# A minibinder against a Pseudomonas oleovorans lipoprotein

The target is a J517_1871 family lipoprotein from Pseudomonas oleovorans. Its site is a largely hydrophobic patch of strands, bordered by loops and a helix.

Target sequence: MEIFMQRLLSATLAGILLTGCASPYDDLLKNEFIDVSATPVAPDYVGIWTGASGPFVMTLRIEPNGEGIGCTSSGTGDGRFLLRHRNGTIYFQSGGRVDLSREGDRLVATYPRYGMAQAVVQMVADDDLKNATPHCKDALAQK

Starting binder, 83 residues: QPFRFRFDLDGPVYAFTADSAEELLDYLVFFVRVAPPTPSSRRPLEAFIDVVLRALEERGEDEVAREVRELRRVARERFDRSR

At the outset, binder helix 1 lies against target Phe92, Val98 and Tyr111, while helix 3 runs past target Tyr25, Leu28 and Leu29. The binder's strands and helix 2 meet the target around Pro55 and Ser74.

Each design makes swaps in the best binder so far, the incumbent. All structures and effects on binding here are computed estimates, not measurements.

## The outer contacts

Asp26→Phe with Leu71→Lys leaves a weaker predicted binder. Asp26 hydrogen-bonds to the backbone of target Ala117, and Leu71 rests on target Tyr25. Phenylalanine cannot make that bond and lysine brings charge to a nonpolar contact, but the variant has no reliable placement, so either explanation is conjecture.

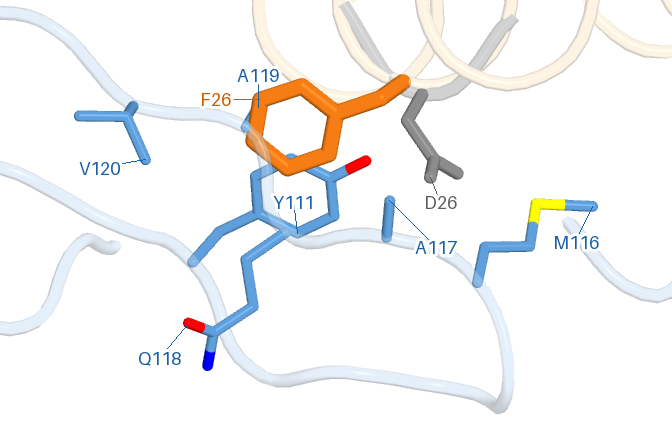
Asp26→Phe laid onto the earlier pose, old side chain gray and new orange, with target residues including Met116 and Ala117 in blue. Dashes in these pictures mark polar contacts in a single prediction; only those that persist from model to model count as bonds in the text.

Given Tyr14→Thr and Pro37→Leu, predicted binding rises, and this design becomes the incumbent. On strand 2, the smaller threonine keeps target Ala52 but gives up Val57, while the loop leucine meets target Ser94 as proline did. These contacts do not explain the gain.

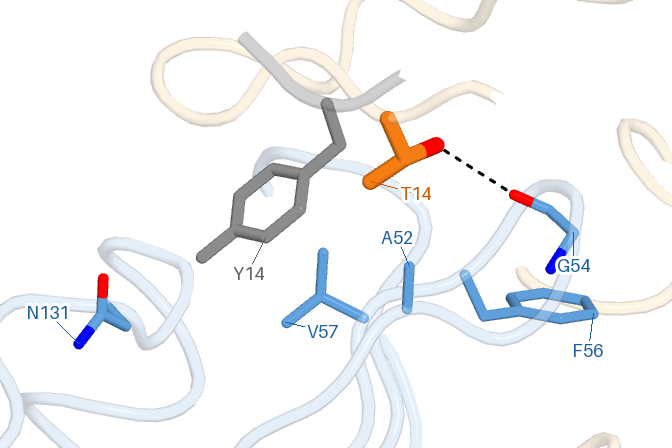
Tyr14→Thr beside target Ala52 and Val57.

If you make Asp10→Leu, Thr38→Met, Leu71→Tyr and Val74→Asn, expected binding goes down sharply, and no dependable complex emerges. In the binder's loops, Asp10 touches target Gly75 and Thr76, and Thr38 grazes target Asp78. Leu71 and Val74 both cover target Tyr25, so added bulk and polarity there may spoil the fit of helix 3.

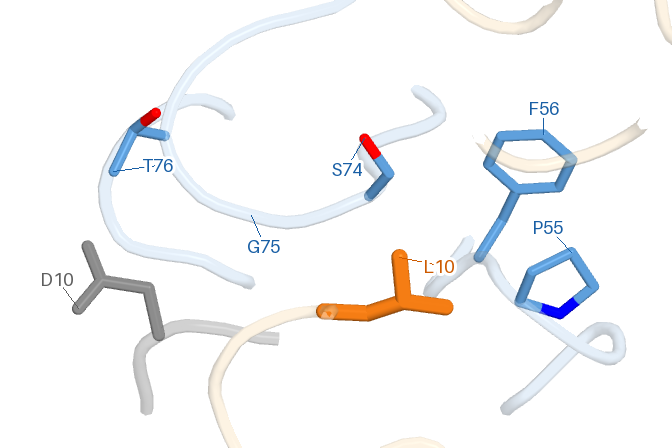
Asp10→Leu laid onto the earlier pose, near target Gly75 and Thr76.

Modelled affinity after Leu25→Lys and Glu70→Phe stands below the incumbent's. On helix 1, Leu25 lies against target Arg113, a contact that lysine loses, perhaps through charge repulsion. On helix 3, Phe70 keeps target Tyr25 and adds Ser23, without rescuing the design.

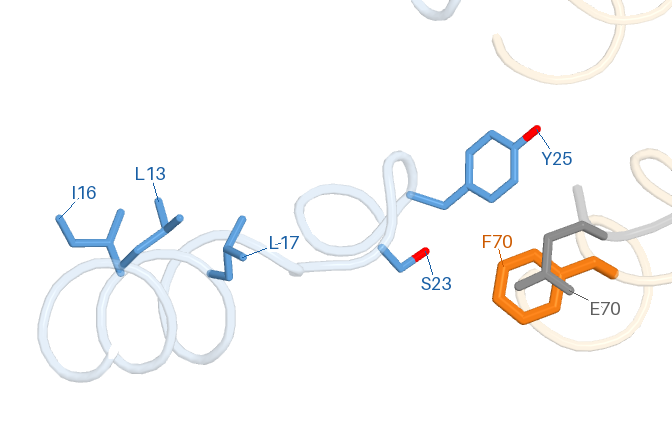
Glu70→Phe beside target Ser23 and Tyr25.

## Helix 1 and its neighbours

The Arg33→Val variant shows better predicted binding and takes over as incumbent. Arg33 forms a salt bridge with target Asp27 but also sits near the like charge of target Arg97. In a shifted pose, valine nestles against target Phe92, Gly96 and Tyr111, its backbone bonding to target Ser94. A compact hydrophobe probably suits these aromatic surroundings well enough to outweigh a salt bridge.

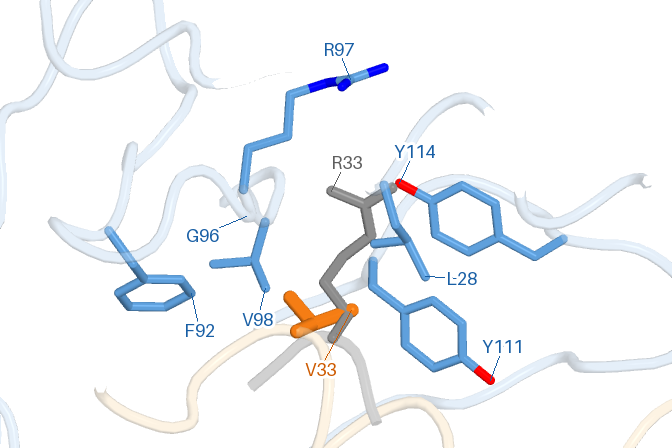
Arg33→Val among target Phe92, Gly96, Arg97 and Tyr111.

Ser40→Gln is predicted to leave binding about unchanged, so the incumbent stays. On helix 2, serine only brushes target Gly77 and Asp78, and glutamine finds no lasting partner. There seems little to lose here.

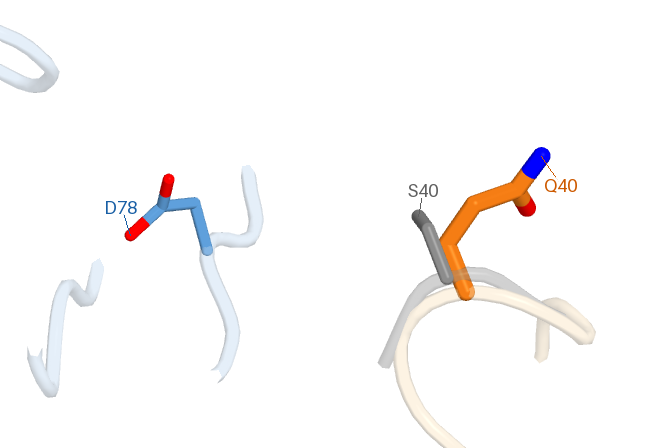
Ser40→Gln near target Asp78.

Leu25→Phe with Asp26→Trp leaves a far weaker binder in the prediction. Leu25 lies on target Met116 and Ala117, and Asp26 bonds to the backbone of target Gln118. After the swaps the binder moves, with Phe25 skimming target Tyr25 and Trp26 meeting target Arg113 and Tyr114. The two rings may be too bulky for the original seat.

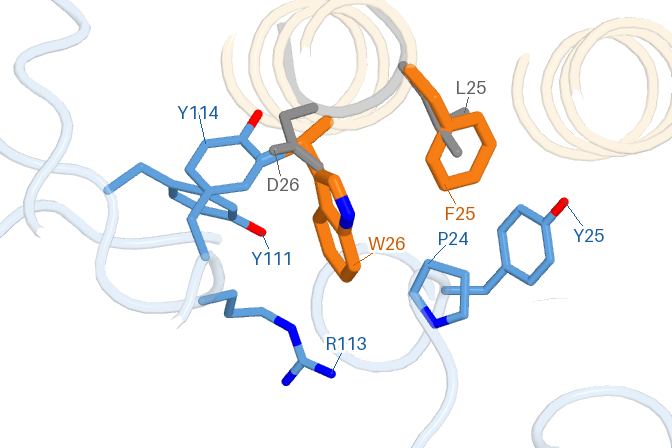
Asp26→Trp and Leu25→Phe near target Tyr25, Arg113 and Tyr114, with the old binder laid onto the new pose.

Given Val34→Trp and Leu71→Lys, computed binding drops steeply, and the binder's position becomes uncertain. Val34 fits among target Met58, Thr72 and Phe92, where tryptophan may lack room. Lysine again replaces the leucine on target Tyr25, however, so either swap could be responsible.

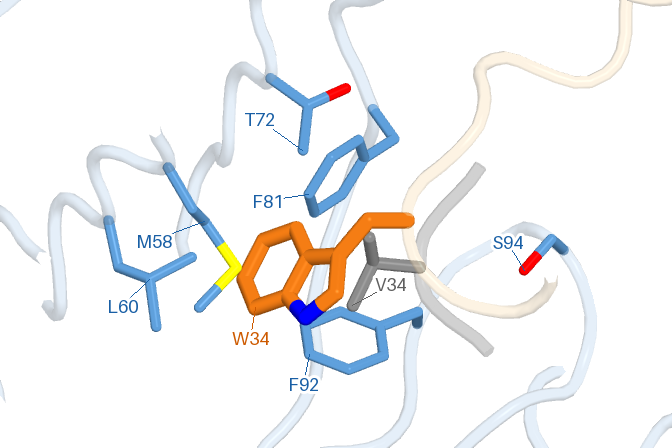
Val34→Trp laid onto the earlier pose, among target Met58, Thr72 and Phe92.

## Helix 3 and target Tyr25

If you make Glu67→Ile and Glu70→Ser, predicted binding goes down. Glu67 hydrogen-bonds to target Tyr25 and the Met116 backbone, and Glu70 to target Ser23. Isoleucine retains much of the packing, serine hardly reaches the target, and the bonds vanish. This edge appears to reward long polar side chains.

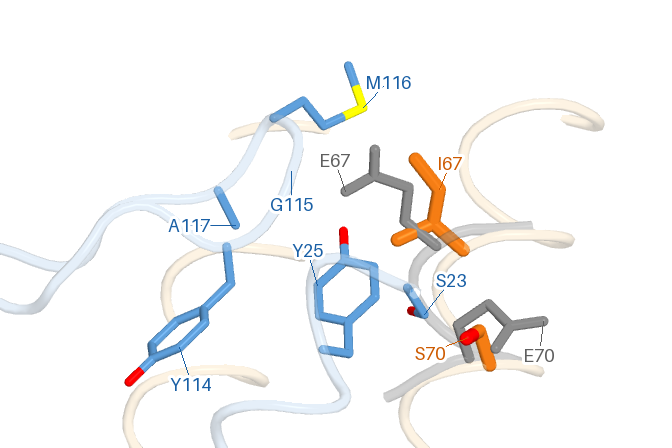
Glu67→Ile and Glu70→Ser beside target Ser23, Tyr25 and Met116.

Expected affinity after Val64→Asn and Leu71→Ile stands about level with the incumbent's, and neither swap is kept. Asparagine loses valine's contact with target Met116, while isoleucine covers target Tyr25 as leucine does. Position 71 seems to tolerate a similar aliphatic side chain.

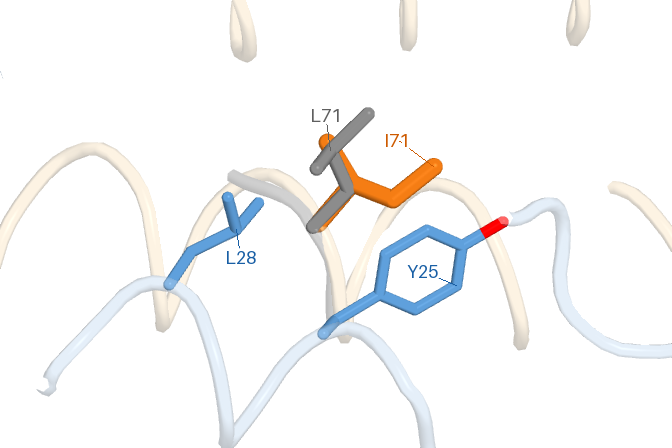
Leu71→Ile beside target Tyr25 and Leu28.

## Strand 2 and the face of helix 1

The Pro12→Arg, Ser40→Gln variant shows better modelled binding and becomes the incumbent. Where proline merely grazes target Gly75, arginine bonds to that residue's backbone, lies along target Thr76 and forms a salt bridge with target Asp78. Gln40 again has no stable contact and was neutral alone, so Arg12 probably supplies the gain.

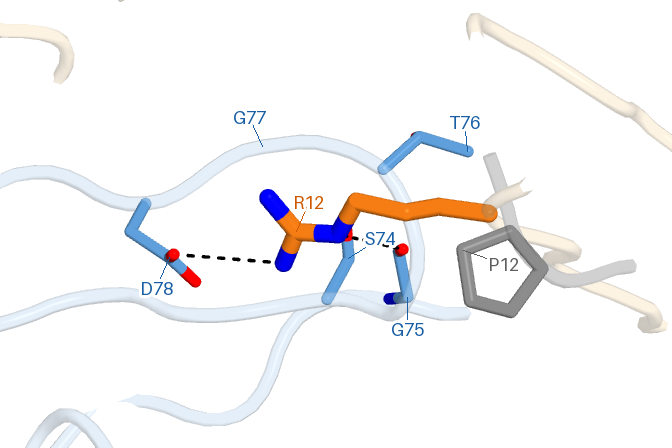
Pro12→Arg beside target Gly75, Thr76 and Asp78.

Val33→Ala with Glu67→Leu is predicted to weaken binding. The pose changes, and alanine touches target Tyr111 and makes a backbone bond to target Gly96, but loses valine's contact with target Phe92. Leucine forfeits the glutamate's bonds to target Tyr25 and Met116. Either loss could matter.

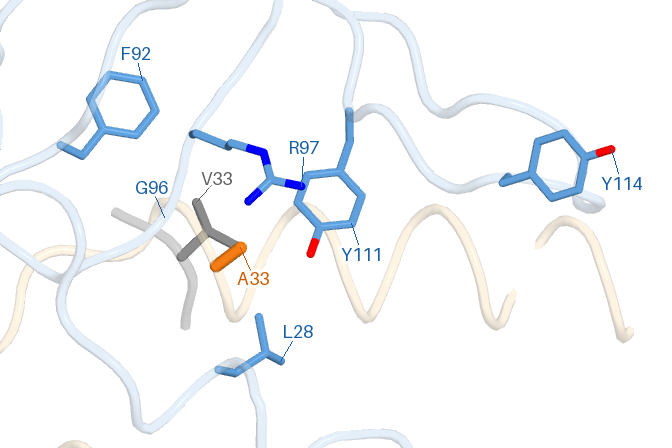
Val33→Ala among target Phe92, Gly96 and Tyr111.

Phe16→Leu with Phe30→His yields a weaker predicted binder. On strand 2, leucine loses the ring's contact with target Pro55. Phe30 spans a pocket including target Phe56, Met58, Tyr111 and Val121, whereas histidine, in an altered pose, keeps only Val121 of these and bonds to the backbone of target Ala109. A polar ring likely suits this greasy pocket less well.

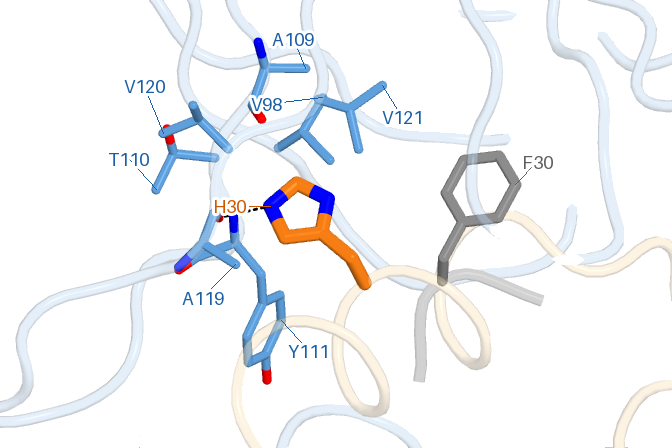
Phe30→His near target Ala109, Thr110 and Val121.

Given Asp26→Ser, Val29→Leu, Ile49→Ala and Glu77→Arg, computed binding rises, and all four are carried forward. Binder Leu29 keeps valine's contacts with target Tyr114 and Ala117 and adds Tyr111 and Gln118, while Ser26 preserves the bond to the target's Gln118 backbone. Position 49 stays off the interface, and position 77 still touches target Leu29. Fuller packing by leucine is a plausible but unisolated cause, and the gain comes despite Arg12 losing its salt bridge.

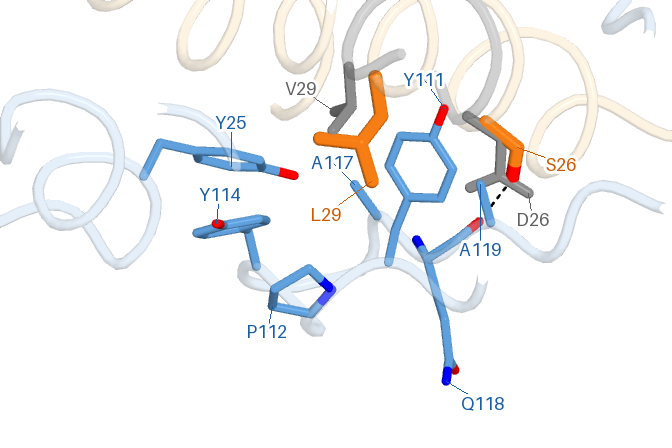
Val29→Leu and Asp26→Ser beside target Tyr111, Tyr114, Ala117 and Gln118.

If you make Thr14→Phe, Leu25→Ser, Phe31→Ile and Ser41→His, predicted binding goes far down. Ser25 gives up most of leucine's hold on target Met116 and Ala117, and Ile31 keeps target Phe56 but loses Asp78. Phe14 adds target Ser74, while position 41 remains marginal. Thinner packing along helix 1 may be the main cost.

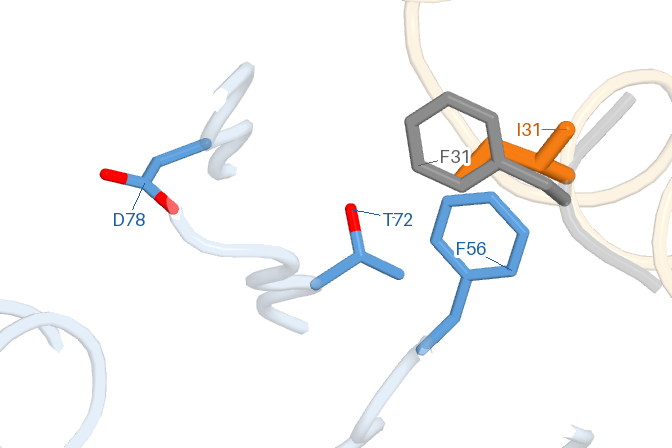
Phe31→Ile beside target Phe56, Thr72 and Asp78.

## Around target Ser94

Modelled affinity after Ala35→Ser stands below the incumbent's. Either loop residue bonds through its backbone to target Ser94, so the hydroxyl adds no partner. Nearby, binder Val34 loses target Met58, but other contacts form elsewhere, leaving the cause unclear.

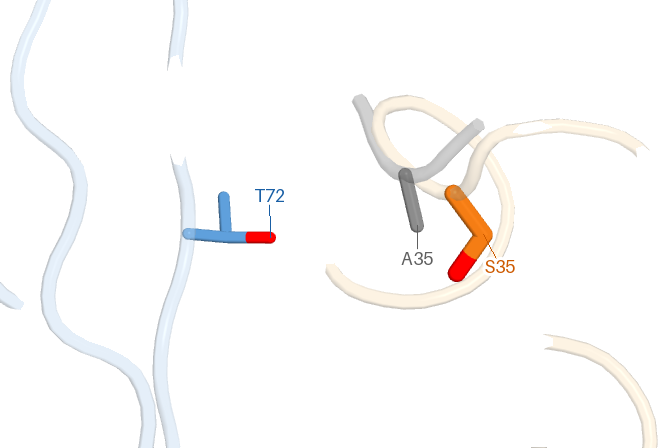
Ala35→Ser near target Thr72.

The Phe48→Met, Arg78→Lys variant shows essentially unchanged predicted binding and is not kept. On helix 2, methionine covers target Pro55 and Phe56 as the ring does. On helix 3, lysine retains arginine's bonds to the backbones of target Leu28 and Ser94. Each apparently preserves the chemistry that matters.

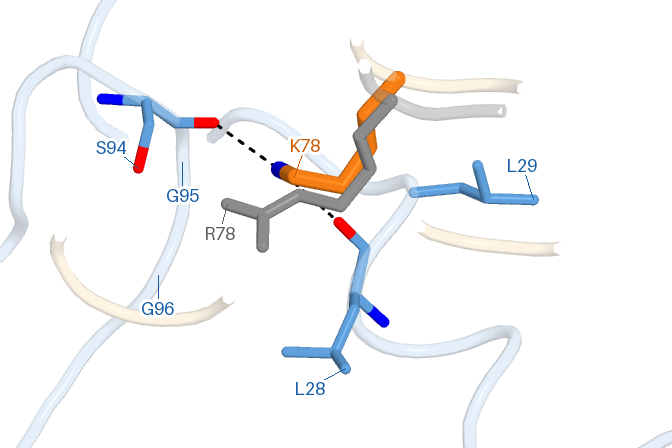
Arg78→Lys beside target Leu28, Leu29 and Ser94.

Together, Leu29→Trp, Val34→Tyr, Pro36→Gly and Leu37→Ser leave a much weaker predicted binder. In a displaced pose, Trp29 loses target Tyr114, Ala117 and Gln118, and Tyr34 leaves target Phe81 and reaches Gly96 and Val98. Gly36 drops proline's contacts with target Gly79 and Phe81, while Ser37 still meets target Ser94. Oversized rings and a looser loop could both contribute.

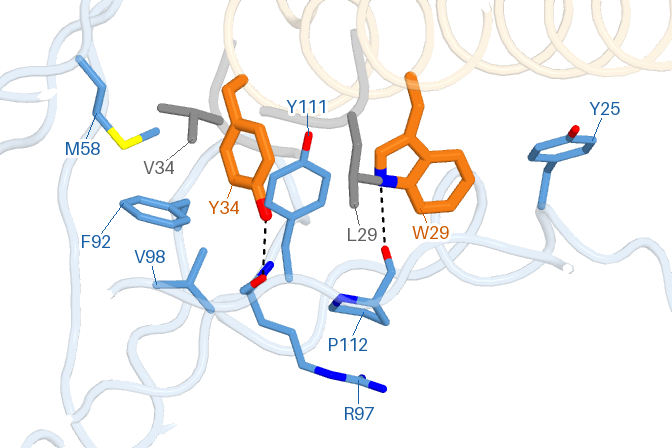
Val34→Tyr and Leu29→Trp among target Tyr25, Met58, Phe92 and Tyr111.

## The whole interface

The best design carries Pro12→Arg, Tyr14→Thr, Asp26→Ser, Val29→Leu, Arg33→Val, Pro37→Leu, Ser40→Gln, Ile49→Ala and Glu77→Arg. It is predicted to bind far better than the start, with a confidently modelled interface.

Final sequence: QPFRFRFDLDGRVTAFTADSAEELLSYLLFFVVVAPLTPQSRRPLEAFADVVLRALEERGEDEVAREVRELRRVARRRFDRSR

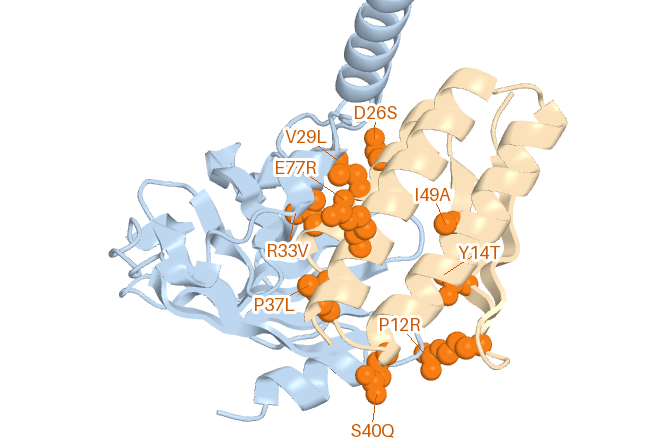
The final complex, target pale blue and binder pale orange, with side chains that differ from the start as orange spheres.

The predictions favor a hydrophobic, carefully sized helix 1. That means phenylalanine at binder positions 30 and 31 against target Phe56, valine at 33 and 34 against target Phe92, and leucine at 25 and 29 along the target loop around Ala117. Of these, only Val33 is supported by a swap made alone.

Around this core, they favor hydrogen bonds, many to the target's backbone, from binder Arg12, a small polar residue at 26, glutamates at 67 and 70, and arginine or lysine at 78. Leucine or isoleucine at 71 suits target Tyr25, and phenylalanine or methionine at 48 suits target Pro55 and Phe56.

They disfavor arginine at binder position 33 and serine at 35. With less certainty, because the swaps come in groups, they also argue against large rings at 25, 26, 29 and 34, polar replacements at 25, 30, 71 and 74, and hydrophobes in place of Glu67 and Glu70.